The target is an HMA domain-containing protein from Solitalea.

Target sequence: MSTLLQNRTIHIFKTNIHDQPDVNAIASALNNLPGILKWNVAIDDCDKILRIESTQTEPDEYIDLVKTLGYSCEELTF

Starting antibody Fv, with VH and VL each numbered sequentially: VH: QVQLQQSDAELVKPGASVKISCKASGYTYPIPFMHWVKQKPEQGLEWIGYILPFAGMKKYNEKFKGKATLTADKSSSTAYMQLNSLTSEDSAVYFCKMNNNHYWGQGTTLTVSS VL: DIVMTQSQKFMSTSLGNRVSVTCKASQNVDSRVAWFQQKPGQSPKTLIYSASKRNSGVPDRFTGSGSGTDFTLTINNVQSEDLAEYFCQQGYTYPLTFGGGTKLEIK

A model of the two together, with the target as the first chain:
Amino acid sequence: MSTLLQNRTIHIFKTNIHDQPDVNAIASALNNLPGILKWNVAIDDCDKILRIESTQTEPDEYIDLVKTLGYSCEELTF
Amino acid sequence: QVQLQQSDAELVKPGASVKISCKASGYTYPIPFMHWVKQKPEQGLEWIGYILPFAGMKKYNEKFKGKATLTADKSSSTAYMQLNSLTSEDSAVYFCKMNNNHYWGQGTTLTVSS
Amino acid sequence: DIVMTQSQKFMSTSLGNRVSVTCKASQNVDSRVAWFQQKPGQSPKTLIYSASKRNSGVPDRFTGSGSGTDFTLTINNVQSEDLAEYFCQQGYTYPLTFGGGTKLEIK
Repeated sequence: MSTLLQNRTIHIFKTNIHDQPDVNAIASALNNLPGILKWNVAIDDCDKILRIESTQTEPDEYIDLVKTLGYSCEELTF
Repeated sequence: QVQLQQSDAELVKPGASVKISCKASGYTYPIPFMHWVKQKPEQGLEWIGYILPFAGMKKYNEKFKGKATLTADKSSSTAYMQLNSLTSEDSAVYFCKMNNNHYWGQGTTLTVSS
Repeated sequence: DIVMTQSQKFMSTSLGNRVSVTCKASQNVDSRVAWFQQKPGQSPKTLIYSASKRNSGVPDRFTGSGSGTDFTLTINNVQSEDLAEYFCQQGYTYPLTFGGGTKLEIK
């Protein structure tokens, strides 16, 4: 049995991912990255919150990717 | 039909550098991640890193930082891997591999010999 | 780094037999395991992804199973063209890592 605890980090970002077509555009990239376990975007929220559950503690790869795709992306640490 | 065409085999002296290319064609995937893999004779496969050619975004296996440099030319759909300060340990076949499309280049054999 | 271990380096079998190639991960990788076939002088070819999903064009006699740490590639009704080396790979976290390979010989 694999009983070792694995650290999983929740990354929360404010974005301008506005609607479902925008979500579909980022899905093809996010679904191809190692280390992402789950993700979603709350498009009904005013901050368009992108949530990523990841095996990585640092958010930099995700910020860079979302910006590369043409969207704003700012980690929320409050 | 997706095709990944790699540059020809290289024979070089220790201490030199080489640049291996991988040109992608026939794909319609908007965000192609290009991965690089090393295979030594009688040894397994090692993941080197990836590059996103349209933006130059990249990630390295820590083992290859300083050895490999990944670049790309967006206009030609070509990814490059430069290997520096070559030693006999760098003699291997190097593959490029696209995304989840499960396409592999034909491989580029690098031989480092004095 | 996640170590992927293929404990059998070599396997030998006869045409028509069933063989199983095993791969053990040093920690949980969920179902994020792929299997590759590499024939002599060729580049790898993806057989199985997500532990059990066959890639397009792969014969039904290749099946993958397992989750967590223990994974198996099963080849039913082995054919002469199955002479190859087989590798597992985890795609769970960085760096991506491969098993050491299992060479299948057909007698």

All structures and binding effects described here are computed, and none is measured.

Trial 1 makes VH Y50F + VH N100D + VL Y92N + VL Y94W. In the starting design, VH Tyr50 and VL Tyr94 hydrogen-bond to target Glu61, VH Asn100 to target Asn32, and VL Tyr92 to target Gln6 and Arg8. Predicted affinity is far lower, so the starting design remains the incumbent. The variant has no reliable pose. Removing the hydroxyls that meet target Glu61 is a plausible cost, though no mutation is isolated.

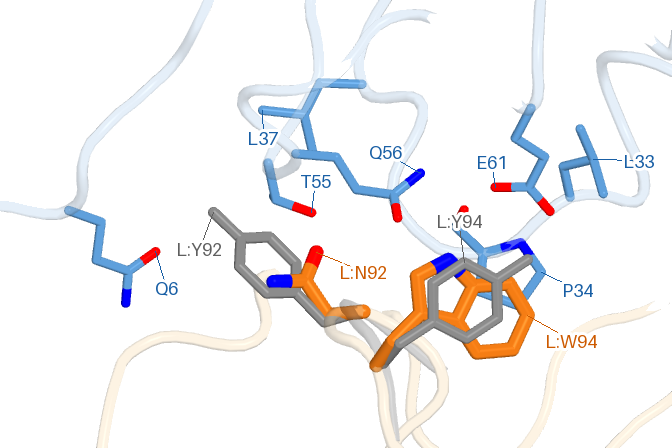
VL Y92N + VL Y94W laid onto the earlier pose, with old side chains gray, new ones orange and target residues, including Gln6, Pro34 and Glu61, blue. These views use one predicted model apiece and draw its polar contacts as dashes; the description keeps to bonds found in a majority of the models.

Trial 2 tests VH A55S + VL Y92W + VL L96T. VH Ala55 rests on target Thr68, VL Tyr92 on target Gln6, Leu37 and Thr55, and VL Leu96 on target Pro34. Predicted affinity is about the same, and the incumbent stays. In a shifted pose, the serine hydrogen-bonds to target Asp64 and the threonine still meets target Pro34. The tryptophan keeps target Leu37 and a backbone hydrogen bond with target Gly35 but loses the tyrosine's other bonds. Gains and losses may cancel.

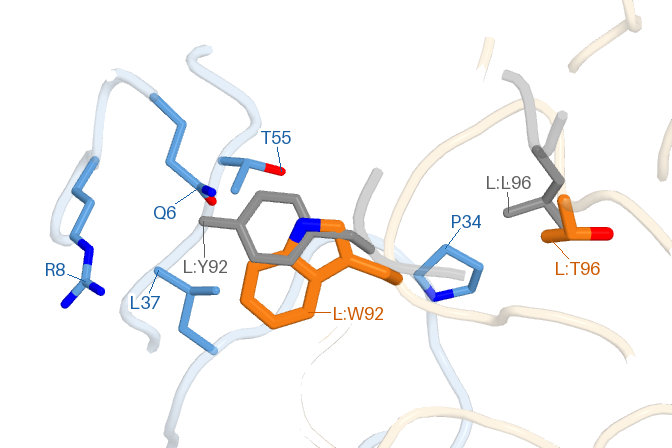
VL Y92W + VL L96T beside target Gln6, Arg8, Pro34, Leu37 and Thr55.

Trial 3 combines VH N100Q + VL N28Y + VL D30Q. VH Asn100 hydrogen-bonds to target Asn32, the VL Asn28 backbone bonds to target Gln6, and VL Asp30 grazes target Arg8 and Leu37. The calculation disfavors the set and cannot place it reliably. The larger side chains may fit poorly, or the negative charge near target Arg8 may be missed.

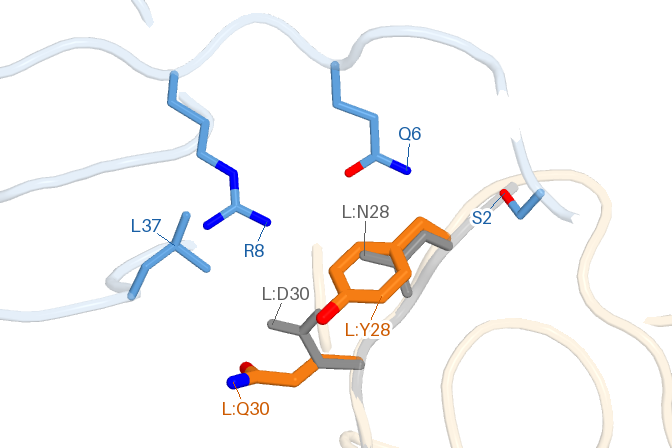
VL N28Y + VL D30Q laid onto the earlier pose, near target Gln6, Arg8 and Leu37.

Trial 4 introduces VH A55L + VH N99H + VL Y92W + VL T93S. VH Ala55 touches target Thr68, VH Asn99 brushes target Asn32, and VL Tyr92 and VL Thr93 both contact target Thr55. By the model, this variant is much less likely to bind, and its pose is uncertain. Since the tryptophan is tolerated in trial 2, suspicion falls on the other mutations or their combination.

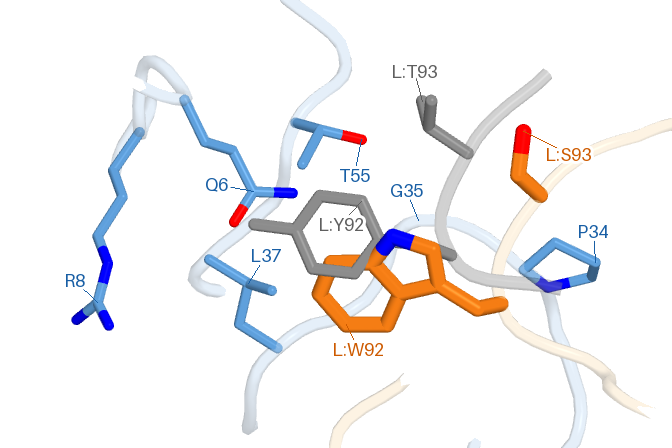
VL Y92W + VL T93S beside target Gln6, Gly35, Leu37 and Thr55.

Trial 5 makes VH F33S, replacing a ring that lies against target Ala29, Asn32 and Leu33. The mutation is predicted to diminish binding greatly. No dependable pose emerges, but the loss belongs to this position alone. Serine is probably too small and polar to cover this largely nonpolar patch at the end of a target helix.

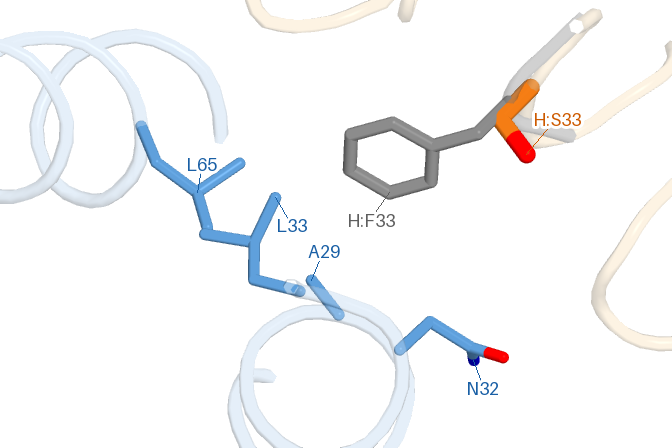
VH F33S laid onto the earlier pose, near target Ala29, Asn32, Leu33 and Leu65.

Trial 6 tests VH Y50A + VH M57I + VL D30S + VL Y94F. Both tyrosines hydrogen-bond to target Glu61, VH Met57 lies along target Glu61, Asp64 and Leu65, and VL Asp30 skims target Arg8 and Leu37. The set is strongly disfavored by the calculation, with no trustworthy pose. As in trial 1, target Glu61 loses its hydroxyl partners, a suggestive link that the accompanying mutations leave unproven.

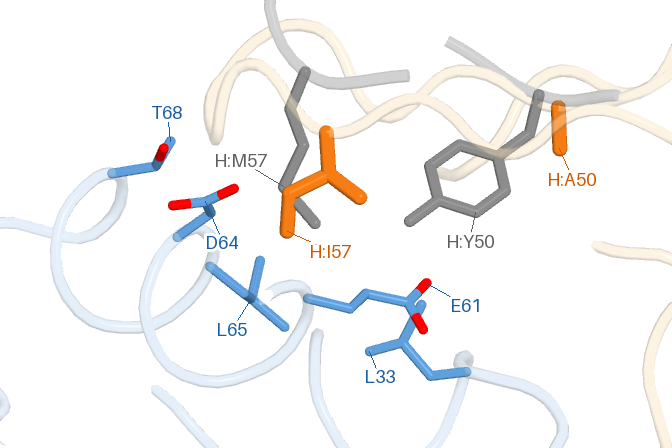
VH Y50A + VH M57I laid onto the earlier pose, near target Leu33, Glu61, Asp64 and Leu65.

Trial 7 combines VH F33L + VH N99D + VL N28S + VL L96Y. VH Phe33 covers target Ala29, Asn32 and Leu33, VH Asn99 brushes target Asn32, VL Asn28 meets target Gln6, and VL Leu96 sits on target Pro34. Predicted affinity is much lower, and the new contacts cannot be assigned. Losing the VH Phe33 ring may again matter, as may crowding at target Pro34.

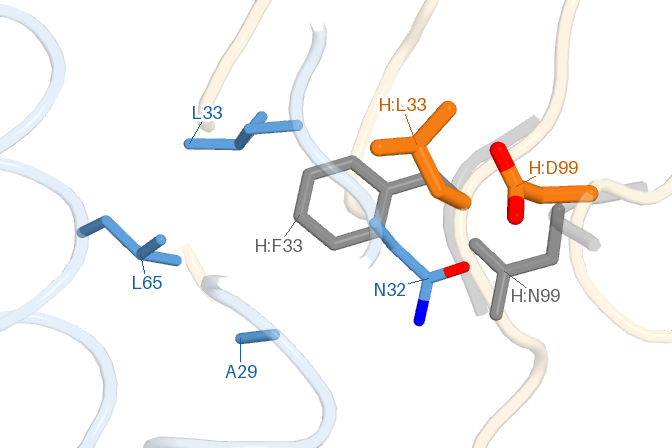
VH F33L + VH N99D laid onto the earlier pose, near target Ala29, Asn32 and Leu33.

Trial 8 makes VL Y94I. The tyrosine lies against target Pro34, Gln56 and Glu61 and hydrogen-bonds to that glutamate. The variant is less likely to bind, by the model, and has no settled pose. Isoleucine offers neither a flat ring nor a hydroxyl, and either absence could explain the result.

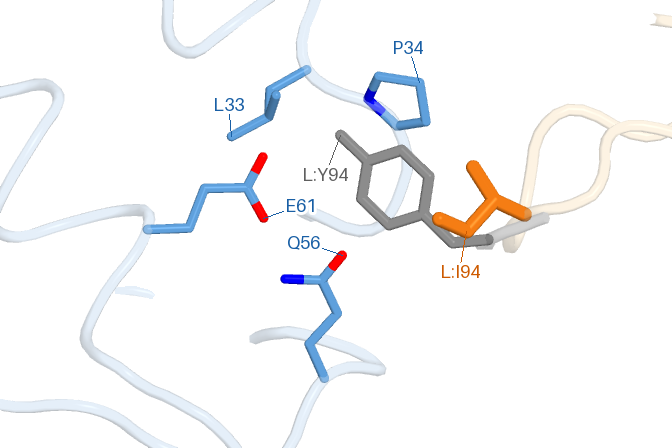
VL Y94I beside target Leu33, Pro34, Gln56 and Glu61.

Trial 9 tests VH Y29R, at a CDR-H1 residue with no lasting target contact. It is predicted to diminish binding, and the pose is unresolved. Contacts do not explain this, although the tyrosine might support the loop that carries VH Phe33.

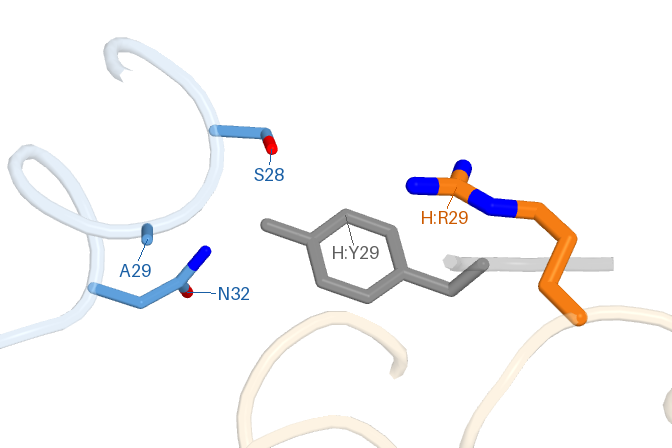
VH Y29R laid onto the earlier pose, near target Ser28, Ala29 and Asn32.

Trial 10 introduces VH A55G + VL R32L + VL T93L. VH Ala55 touches target Thr68, VL Arg32 hydrogen-bonds to the target Ile36 backbone and leans on target Leu37, and VL Thr93 hydrogen-bonds to target Thr55. The set is favored by the calculation and becomes the incumbent. VL Leu32 now nestles against target Gly35 and Leu37, while the other new residues make only glancing contact. The pose shifts, moving VH Phe33 from target Ala29 and Asn32 toward target Glu61 and Leu65. A nonpolar match to target Leu37 may help, but the shift and the other mutations could also contribute.

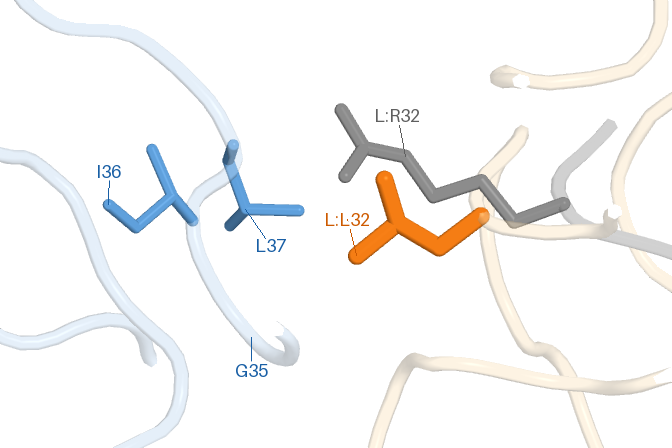
VL R32L beside target Gly35, Ile36 and Leu37.

Trial 11 combines VL D30E + VL L32K + VL N55A. VL Asp30 touches target Leu37, VL Leu32 covers target Gly35 and Leu37, and VL Asn55 has no consistent contact. Predicted affinity is lower, so the set is dropped. The glutamate keeps target Leu37 and the alanine remains unengaged. The lysine regains the hydrogen bond to the target Ile36 backbone but gives up the leucine's packing. Together with trial 10, this suggests that the site prefers a nonpolar side chain to a long, positive one.

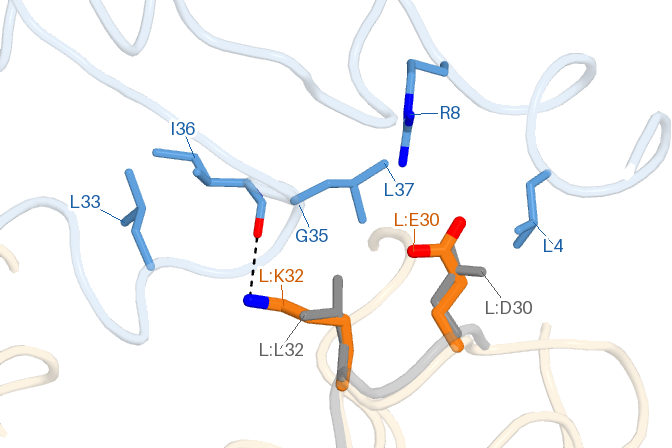
VL D30E + VL L32K beside target Arg8, Gly35, Ile36 and Leu37.

Trial 12 makes VL G91Y in CDR-L3, where the glycine forms a backbone-to-backbone hydrogen bond with target Gly35. The mutation is predicted to boost binding and is carried forward. The bond survives, and the new ring lies against target Asn32 and Pro34. The likely benefit is added packing where there was no side chain, at no cost to the backbone pairing.

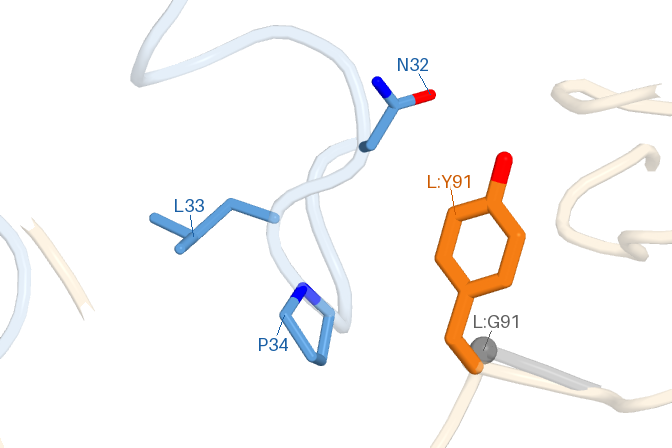
VL G91Y beside target Asn32, Leu33 and Pro34.

Trial 13 tests VL N55A alone, at a CDR-L2 position without a stable target contact. Predicted affinity is essentially unchanged, and the incumbent keeps its asparagine. The alanine also stays clear of the target, and a new contact between VH Pro30 and target Leu69 brings no evident benefit. This mutation is therefore an unlikely cause of the loss in trial 11.

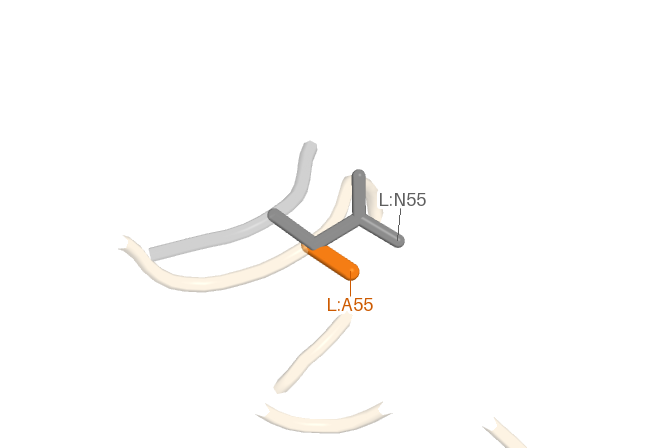
VL N55A, with no target residue near enough to draw.

Trial 14 introduces VH P32Y + VH N100L + VH H102D + VL D30E. In the incumbent, VH Pro32 grazes target Leu65, VH His102 grazes target Asn32, and VH Asn100 no longer holds a steady contact. VL Asp30 touches target Leu37 and now forms a salt bridge with target Arg8. Predicted affinity is higher, and all four mutations enter the incumbent. VH Leu100 presses against target Asn32 and Pro34, and its backbone hydrogen-bonds to that asparagine. VL Glu30 preserves the aspartate's contacts, while VH Tyr32 and VH Asp102 make no lasting ones. Nearby, VH Phe33 regains target Ala29 and Asn32, and VH Ile31 reaches target Leu69, though some packing at target Glu61 and Asp64 is lost. The leucine offers the most visible explanation, but changes in loop shape could matter too.

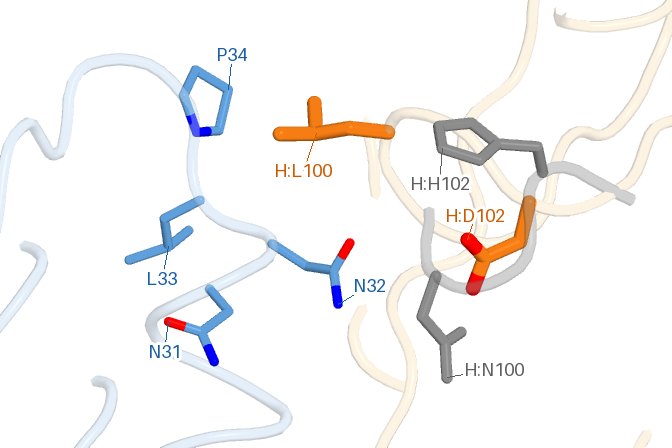
VH N100L + VH H102D, with the old binder laid onto the new pose, near target Asn31, Asn32 and Pro34.

Trial 15 combines VH Y50D + VH L100I + VL Y92R + VL Y94V. VH Tyr50 and VL Tyr94 hydrogen-bond to target Glu61, VH Leu100 covers target Asn32 and Pro34, and VL Tyr92 bonds to target Thr55 and the target Asn7 backbone. The calculation strongly disfavors the set and finds no reliable pose. Besides removing aromatic rings, the mutations may bring like charges together, notably aspartate beside target Glu61.

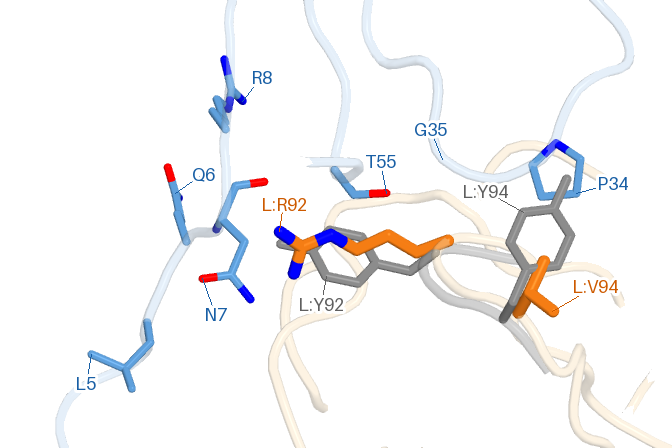
VL Y92R + VL Y94V laid onto the earlier pose, near target Asn7, Arg8, Pro34 and Thr55.

Trial 16 tests VH M34I + VH F54L + VL K53T. Of the old residues, only VH Phe54 steadily touches the target, at Leu69. By the model, the variant is about as likely to bind, and the incumbent stands. The leucine settles on target Thr68 instead, and the other two positions remain unengaged. One modest packing contact seems to replace another.

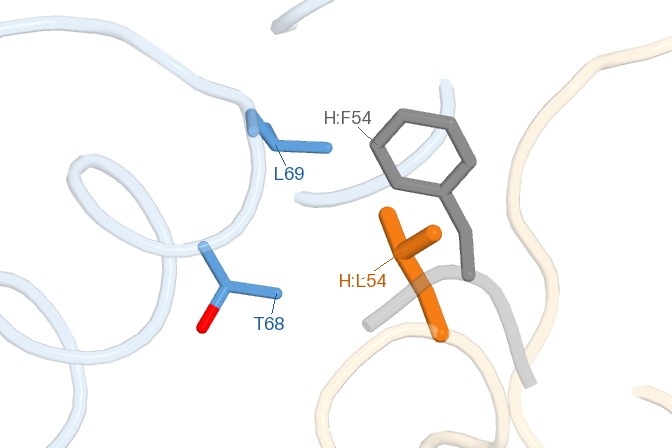
VH F54L beside target Thr68 and Leu69.

The best design overall comes from trial 14. It carries VH P32Y + A55G + N100L + H102D and VL D30E + R32L + G91Y + T93L. Its predicted affinity is far higher than that of the starting design, and its interface is modelled with confidence.

Final sequence: VH: QVQLQQSDAELVKPGASVKISCKASGYTYPIYFMHWVKQKPEQGLEWIGYILPFGGMKKYNEKFKGKATLTADKSSSTAYMQLNSLTSEDSAVYFCKMNLNDYWGQGTTLTVSS VL: DIVMTQSQKFMSTSLGNRVSVTCKASQNVESLVAWFQQKPGQSPKTLIYSASKRNSGVPDRFTGSGSGTDFTLTINNVQSEDLAEYFCQQYYLYPLTFGGGTKLEIK

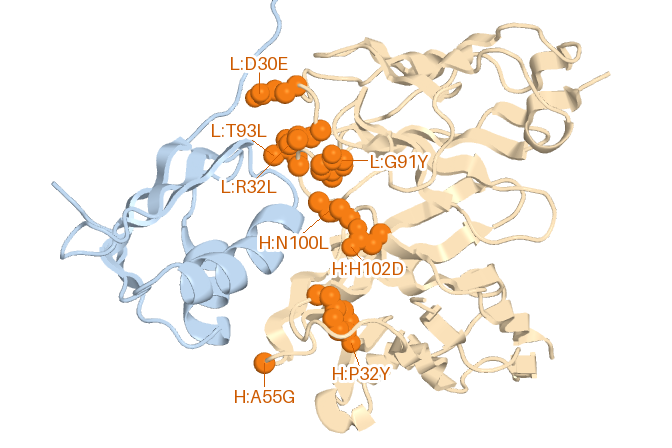
The final complex, with the target pale blue, the binder pale orange and side chains that differ from the start as orange spheres.

The predictions favor a binder that surrounds the target stretch from Asn32 to Leu37 with nonpolar and aromatic side chains. VH Phe33 covers target Ala29, Asn32, Leu33 and Leu65, VH Leu100 and VL Leu96 meet target Pro34, and VL Leu32 lies on target Gly35 and Leu37. VL Tyr91 is the only gain isolated by a single mutation, although in the final model only its backbone bond with target Gly35 persists.

Around this core, the favored design offers tyrosine hydroxyls to target Glu61 from VH Tyr50 and VL Tyr94, and an acidic side chain to target Arg8 from VL position 30. VH Met57 lies along the helix bearing target Glu61, and VL Tyr92 engages target Asn7 and Thr55. There appears to be some latitude at VH position 54 and VL position 55, and for another large aromatic at VL position 92.

The calculations argue against a small polar residue in place of VH Phe33, isoleucine in place of VL Tyr94, and arginine in place of VH Tyr29. On the weaker evidence of combined mutations, they also discourage replacing VH Tyr50 or putting a positive charge at VL position 32.